# Side-chain replacements in a nanobody against an archaeal DUF91 domain-containing protein

Target sequence: MIKAKLIKHDRYVKELVSLIRPNYDSISTHIFLSNNKRVIGEIDIVAEKNGKIDVFEVKCSYRIYKARQQLRKIKKYLDKPINNFFFYCGSANLLHLINI

Starting nanobody (VHH), numbered sequentially: QVQLVESGGGLVQAGGSLTLSCVASGRTSSAIAMGWFRQAPGKEREFVAAIILFLDSTNYADSVKGRFTISRDDAKNTVYLQMNSLKPEETAVYYCAAASSIRFGLYEELVDYWGQGTQVTVSS

The two are predicted to dock like this:
Amino acid sequence: MIKAKLIKHDRYVKELVSLIRPNYDSISTHIFLSNNKRVIGEIDIVAEKNGKIDVFEVKCSYRIYKARQQLRKIKKYLDKPINNFFFYCGSANLLHLINI
Amino acid sequence: QVQLVESGGGLVQAGGSLTLSCVASGRTSSAIAMGWFRQAPGKEREFVAAIILFLDSTNYADSVKGRFTISRDDAKNTVYLQMNSLKPEETAVYYCAAASSIRFGLYEELVDYWGQGTQVTVSS
């Protein structure tokens, strides 16, 4: 169950990357978020175009409130300005712009 | 809230061209996609064209591919629909639409904001 959910999550991340890749100069996945040299979380996708960073949180199901919480954490602790925050629900194939 | 105002509709001869405009105002940064739907008399509203703003990606209904072009002017918060080689069956009210969610296309059930509509009439 847990291993299958992680495999499914990673498949959704790869799906989303392939869909958005043509618009970005670079894309990184599974980026560790740190506070005082300690890992406090993970960013699913960081994408950069023209020096601007977009961040994507991926979930298997429609857990928008949990996704919003994670995106707020990323905004607080990532030391770069973030242009857009997105939530992708893989099971629904739904990309949602999140206002933070 | 995003407010959408269409313009540019009117009467045109078959084979002619027309450009529709949709000016967005309000919290325009809350839209991820914009596009156009149309509704002919006695028919269901149907998808025409969309642009996914952050991807600069465009999609068209099969019936209009090669004849219609969607574009944007970010400085004016405006989306355009250039319609060439118009056919009488394209007579309809054309609606601008905006959404904060997509399935990598603009689907009517995901539209959050609709314009008032602009009439396009293509005479034989």
């Amino acid at each position: 169950m847990i291993k299958a959910k992680l495999i499914k999550h990673d498949r959704y991340v790869k799906e989303l990357v392939s869909l958005i890749r043509p618009n970005y100069d670079s894309i990184s996945t599974h980026i560790f978020l740190s506070n005082n040299k300690r890992v406090i979380g993970e960013i699913d996708i960081v994408a950069e175009k023209n020096g601007k960073i977009d961040v994507f949180e991926v979930k298997c199901s429609y857990r928008i409130y949990k996704a919003r919480q994670q995106l707020r954490k990323i905004k607080k602790y990532l030391d770069k300005p973030i242009n857009n925050f997105f939530f992708y629900c893989g099971s629904a194939n739904l990309l949602h712009l999140i206002n933070i | 809230q995003v407010q959408l105002v269409e313009s540019g509709g009117g009467l045109v001869q078959a084979g002619g061209s027309l450009t529709l405009s949709c000016v967005a105002s309000g919290r325009t940064s809350s839209a991820i996609a914009m596009g156009w739907f149309r509704q002919a008399p006695g028919k269901e509203r149907e998808f025409v064209a969309a642009i996914i703003l952050f991807l600069d990606s465009t999609n068209y209904a099969d019936s209009v591919k090669g004849r219609f072009t969607i574009s944007r002017d970010d400085a004016k918060n405006t989306v355009y629909l250039q319609m060439n080689s118009l056919k009488p069956e394209e007579t309809a009210v054309y609606y601008c639409a905006a959404a904060s969610s997509i399935r990598f296309g603009l689907y009517e059930e995901l539209v959050d904001y609709w314009g008032q509509g602009t009439q396009v009439t293509v005479s034989s």

All structures and binding changes described here were computed, and none was checked by experiment.

## A31L and A99S

The first variant, A31L with A99S, ranked far lower than the starting design, which remained the template. In the binder, A31 of CDR1 had only grazed target L97, and A99 of CDR3 had no consistent contact. The variant could not be placed reliably, a result that these sparse contacts did not explain.

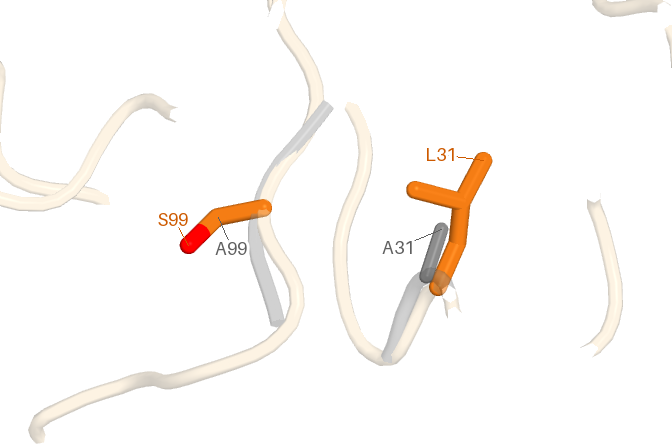
A31L and A99S, with old side chains gray and new ones orange; target residues, blue in the close-ups, are too distant to appear. Only one of the repeated predictions is pictured each time, with dashes for its possible hydrogen bonds; the text follows the consensus of the predictions, so the two can differ.

## F104V

F104V was strongly disfavored by the calculation. The CDR3 phenylalanine had rested against target L16 and L19 on a helix and L95 on a strand. With valine, no convincing complex emerged, probably because it was too short to span that hydrophobic surface.

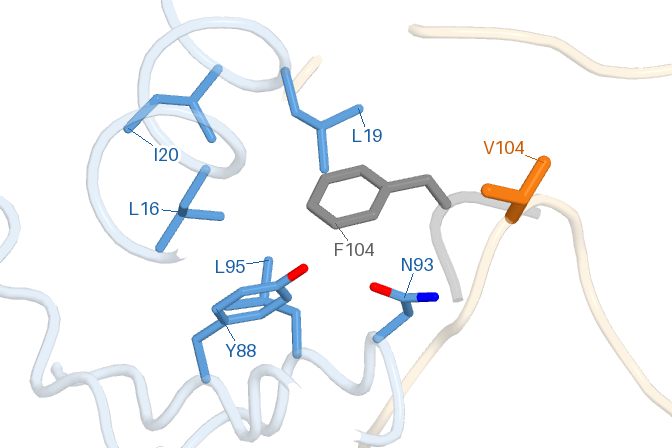
F104V with target L16, L19, I20, Y88, N93 and L95.

## R103M

R103M, in CDR3, was predicted to impair binding severely. Arginine had lain against target L94 and hydrogen-bonded to the backbone of A92, whereas methionine left the pose uncertain. The position may prefer a polar tip.

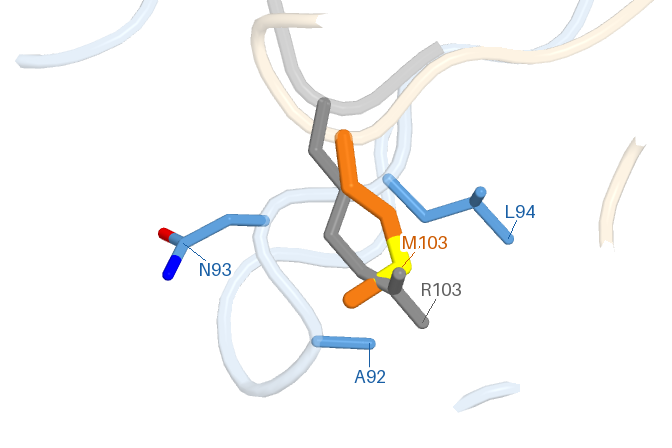
R103M with target A92, N93 and L94.

## S101M and R103N

Together, S101M and R103N left the ranking essentially unchanged, and the template was kept. Binder residue 101, also in CDR3, traded contact with target L94 for H96. Asparagine lost the bond to A92 and only brushed N93 and L94, while binder I102 stopped packing against target L95. The A92 bond thus seemed dispensable, although one replacement could have offset the other.

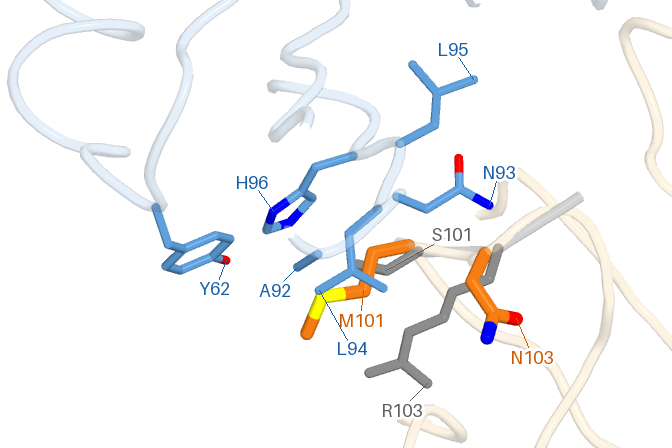
S101M and R103N with target Y62 and A92 through H96.

## I102V

The I102V variant ranked lower. Valine preserved this CDR3 residue's main-chain hydrogen bond with target L95 but lost the packing against it. Binder F104 also left L95 and picked up target Y88, and binder F54 in CDR2 lost target F56. Shortening the side chain apparently loosened the surrounding hydrophobic cluster.

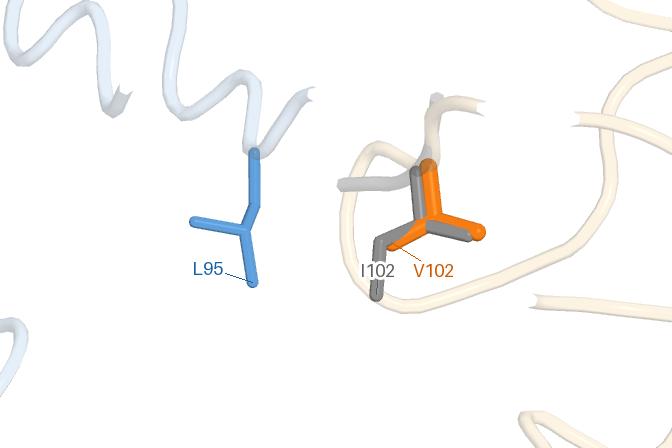
I102V with target L95.

## S101E

S101E was predicted to diminish binding. Glutamate kept the serine's contact with target L94 and added both packing and a hydrogen bond to H96. Stripping water from a carboxylate beside a leucine may have cost more than these contacts returned.

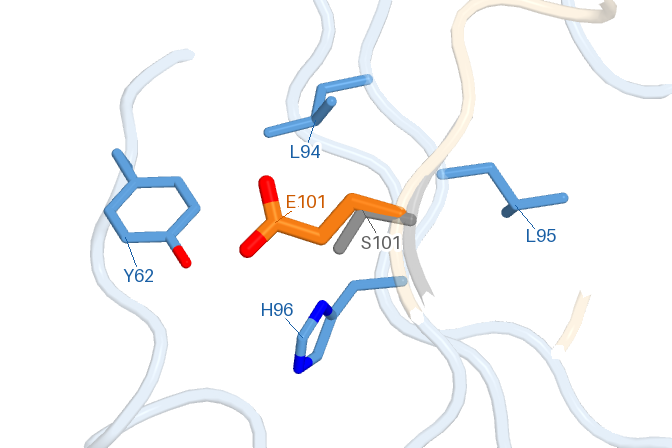
S101E with target Y62, L94, L95 and H96.

## S100R and R103K

The calculation favored S100R with R103K, and this variant became the template. In CDR3, R100 retained the serine's main-chain hydrogen bonds to target H96 and L97. K103 still lay against target L94 but gave up the bond to A92. No new contact accounted for the gain, and neither replacement could be credited separately.

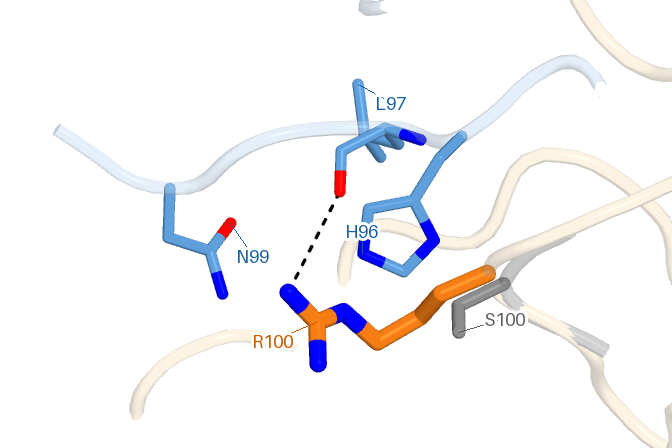
S100R with target H96, L97 and N99.

## L110I

L110I ranked far below the template. The CDR3 leucine had packed against target L94, yet its isomer yielded no dependable pose. Branching nearer the backbone may have spoiled that fit or the shape of the loop.

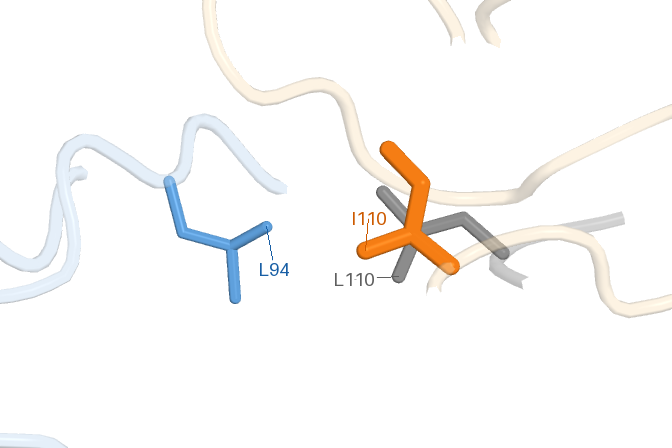
L110I with target L94.

## S30D

S30D was disfavored by the calculation. The CDR1 serine had been in marginal contact with target L97 and N99, and aspartate formed a hydrogen bond to N99. The contacts did not explain the decline, though bonds to exposed loops often gain little in competition with water.

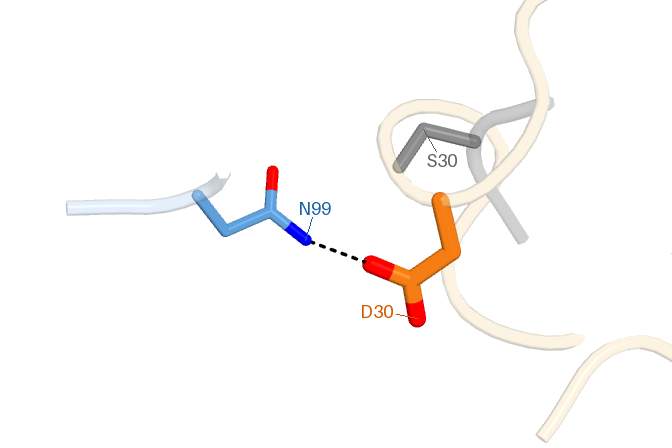
S30D with target N99, the old binder superimposed on the new pose.

## F104W

F104W was predicted to boost binding and was carried forward. In the template, phenylalanine had contacted target L19, Y88 and L95. Tryptophan gave up Y88, kept both leucines, reached L16 and I20, and hydrogen-bonded to N93. The indole probably suited this site by offering a broader hydrophobic face together with an NH donor. The gain came even though binder R100 now approached the like-charged target R68.

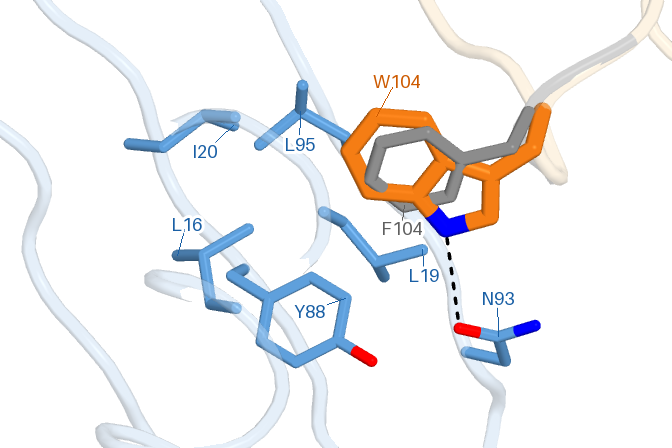
F104W with target L16, L19, I20, Y88, N93 and L95.

## L110S

With L110S, the ranking fell. Serine made no lasting contact where leucine had covered target L94. Binder I102 also lost its packing on target L95, and binder W104 lost target I20, suggesting that the leucine had helped brace the rest of CDR3.

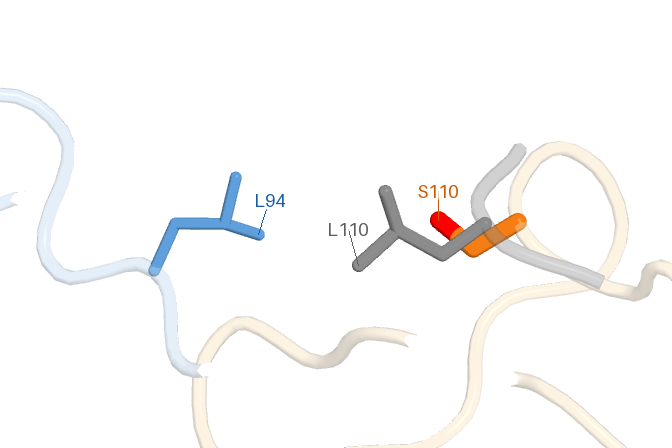
L110S with target L94.

## S101L

S101L was predicted to diminish binding sharply. Leucine added target H96 to the serine's contact with L94, and binder R100 moved away from target R68, but binder I102 no longer packed against target L95. Methionine at 101 had accompanied the same loss in a neutral pair, so that loss alone did not explain the large drop. A bulky branched side chain may have been harder to accommodate.

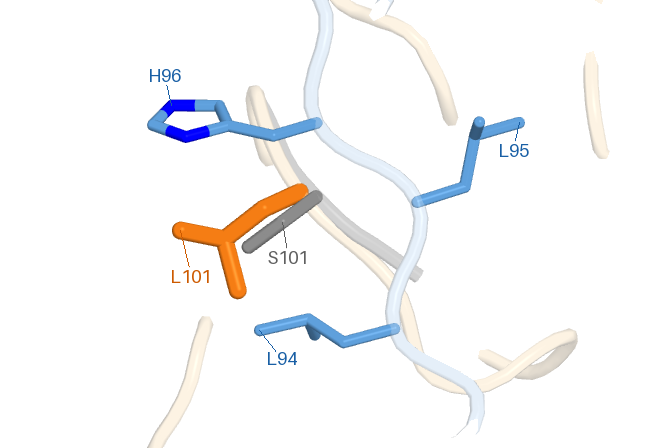
S101L with target L94, L95 and H96.

## I32Y

The calculation strongly disfavored I32Y. The CDR1 isoleucine had sat against F86 and L95 on the target's strands, and the tyrosine variant had no credible pose. The phenol ring was probably too large for the space.

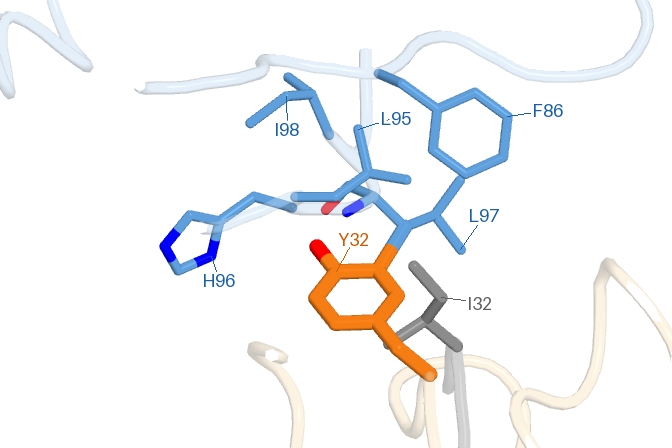
I32Y with target F86 and L95 through I98.

## L55H and W104V

Combining L55H with W104V ranked far lower and left the binding mode unresolved. In CDR2, L55 had leaned on target N23, while W104 had covered the hydrophobic patch around target L19 and bonded to N93. Valine at 104 had already been very costly alone, so little could be learned about the histidine.

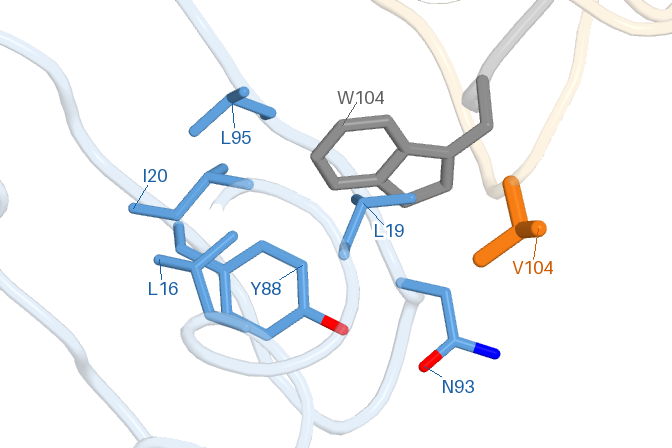
W104V with target L16, L19, I20, Y88, N93 and L95.

## I102M

I102M was predicted to improve binding, giving a new template. Like isoleucine, methionine both packed against target L95 and hydrogen-bonded to it through the main chain. With the contacts unchanged, a plausible explanation was that the longer, flexible side chain fitted more snugly, consistent with the decline seen for the shorter valine.

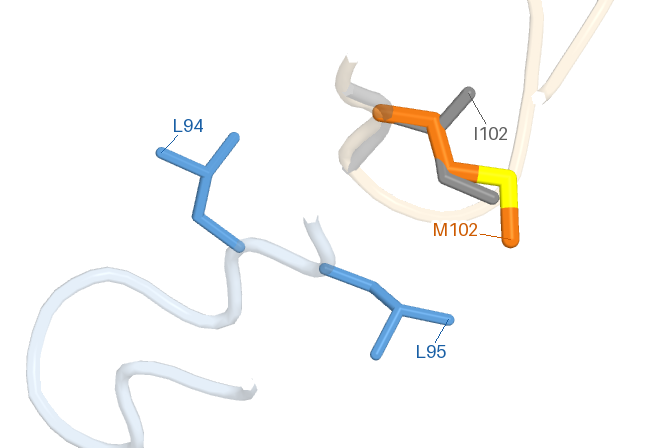
I102M with target L94 and L95.

## I32V

I32V ranked below the template. Isoleucine's packing against target F86 and L95 gave way to glancing contacts with those residues and L97. Taken with the tyrosine result, this suggested a site with little tolerance for either less or more bulk.

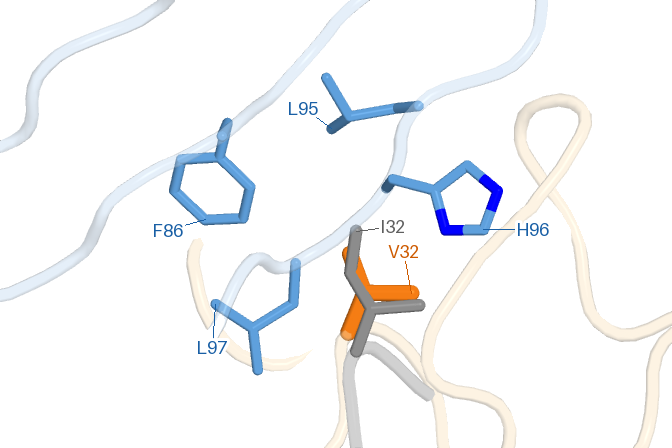
I32V with target F86, L95, H96 and L97.

## M102L and W104L

M102L with W104L was predicted to impair binding greatly. Both original residues had packed against target L95, and tryptophan had also engaged L16, L19 and N93. The double variant could not be positioned with confidence. Losing the aromatic ring was a likely cause, but neither leucine was tested alone.

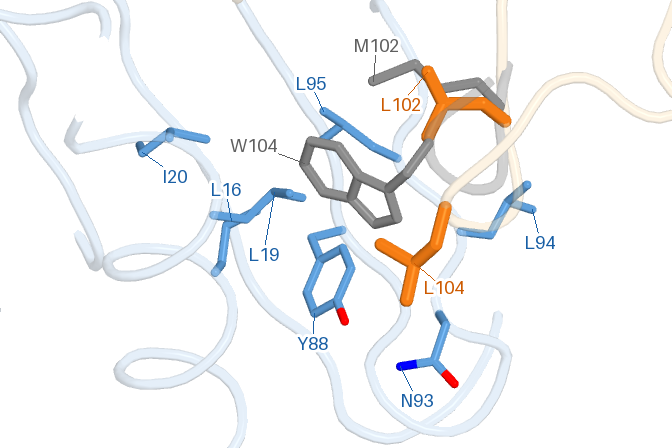
M102L and W104L with target L16, L19, I20, Y88 and N93 through L95.

## W104R

W104R was heavily disfavored by the calculation. Arginine held no stable contact in place of tryptophan's packing on target L16, L19 and L95 and its bond to N93. Binder F54 also lost target Y24, and binder M102 lost its packing on L95. Length and hydrogen-bond donors apparently could not compensate for placing a charge at a leucine-rich surface.

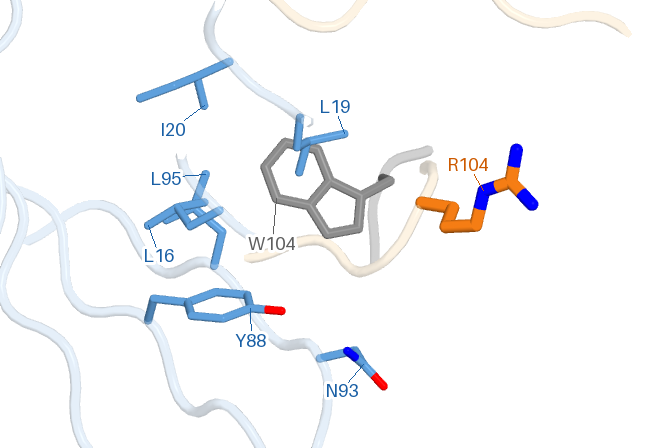
W104R with target L16, L19, I20, Y88, N93 and L95.

## The final design and what the target wants

The best design carried S100R, I102M, R103K and F104W. It ranked far higher than the start, with moderate confidence in its predicted interface.

Final sequence: QVQLVESGGGLVQAGGSLTLSCVASGRTSSAIAMGWFRQAPGKEREFVAAIILFLDSTNYADSVKGRFTISRDDAKNTVYLQMNSLKPEETAVYYCAAARSMKWGLYEELVDYWGQGTQVTVSS

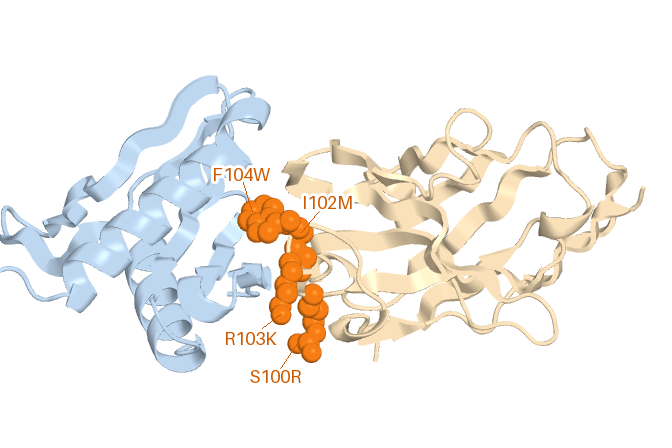
The final complex, with the target pale blue, the binder pale orange and side chains that differ from the start as orange spheres.

The predictions favored a binder that paired its CDR3 main chain with the target's strand, through residue 100 to L97 and residue 102 to L95, and surrounded target L95 with well-fitted hydrophobic side chains. Binder position 104 needed a large aromatic, preferably tryptophan, to reach target L16, L19 and N93. Methionine did best at binder position 102, isoleucine at 32 and leucine at 110. In CDR2, F54 covered target I20, Y24, F56, F86 and L95, and L55 met target N23, although neither was varied alone. Serine sufficed at binder position 101, while R100 and K103 were favored as a pair.

The calculations argued against small or charged residues at binder position 104, valine at 32 or 102, tyrosine at 32, leucine at 101, methionine at 103, and isoleucine or serine at 110. Acidic replacements at 30 and 101 were also disfavored despite their new hydrogen bonds, suggesting that hydrophobic fit mattered more to this target than added polar contacts at the rim.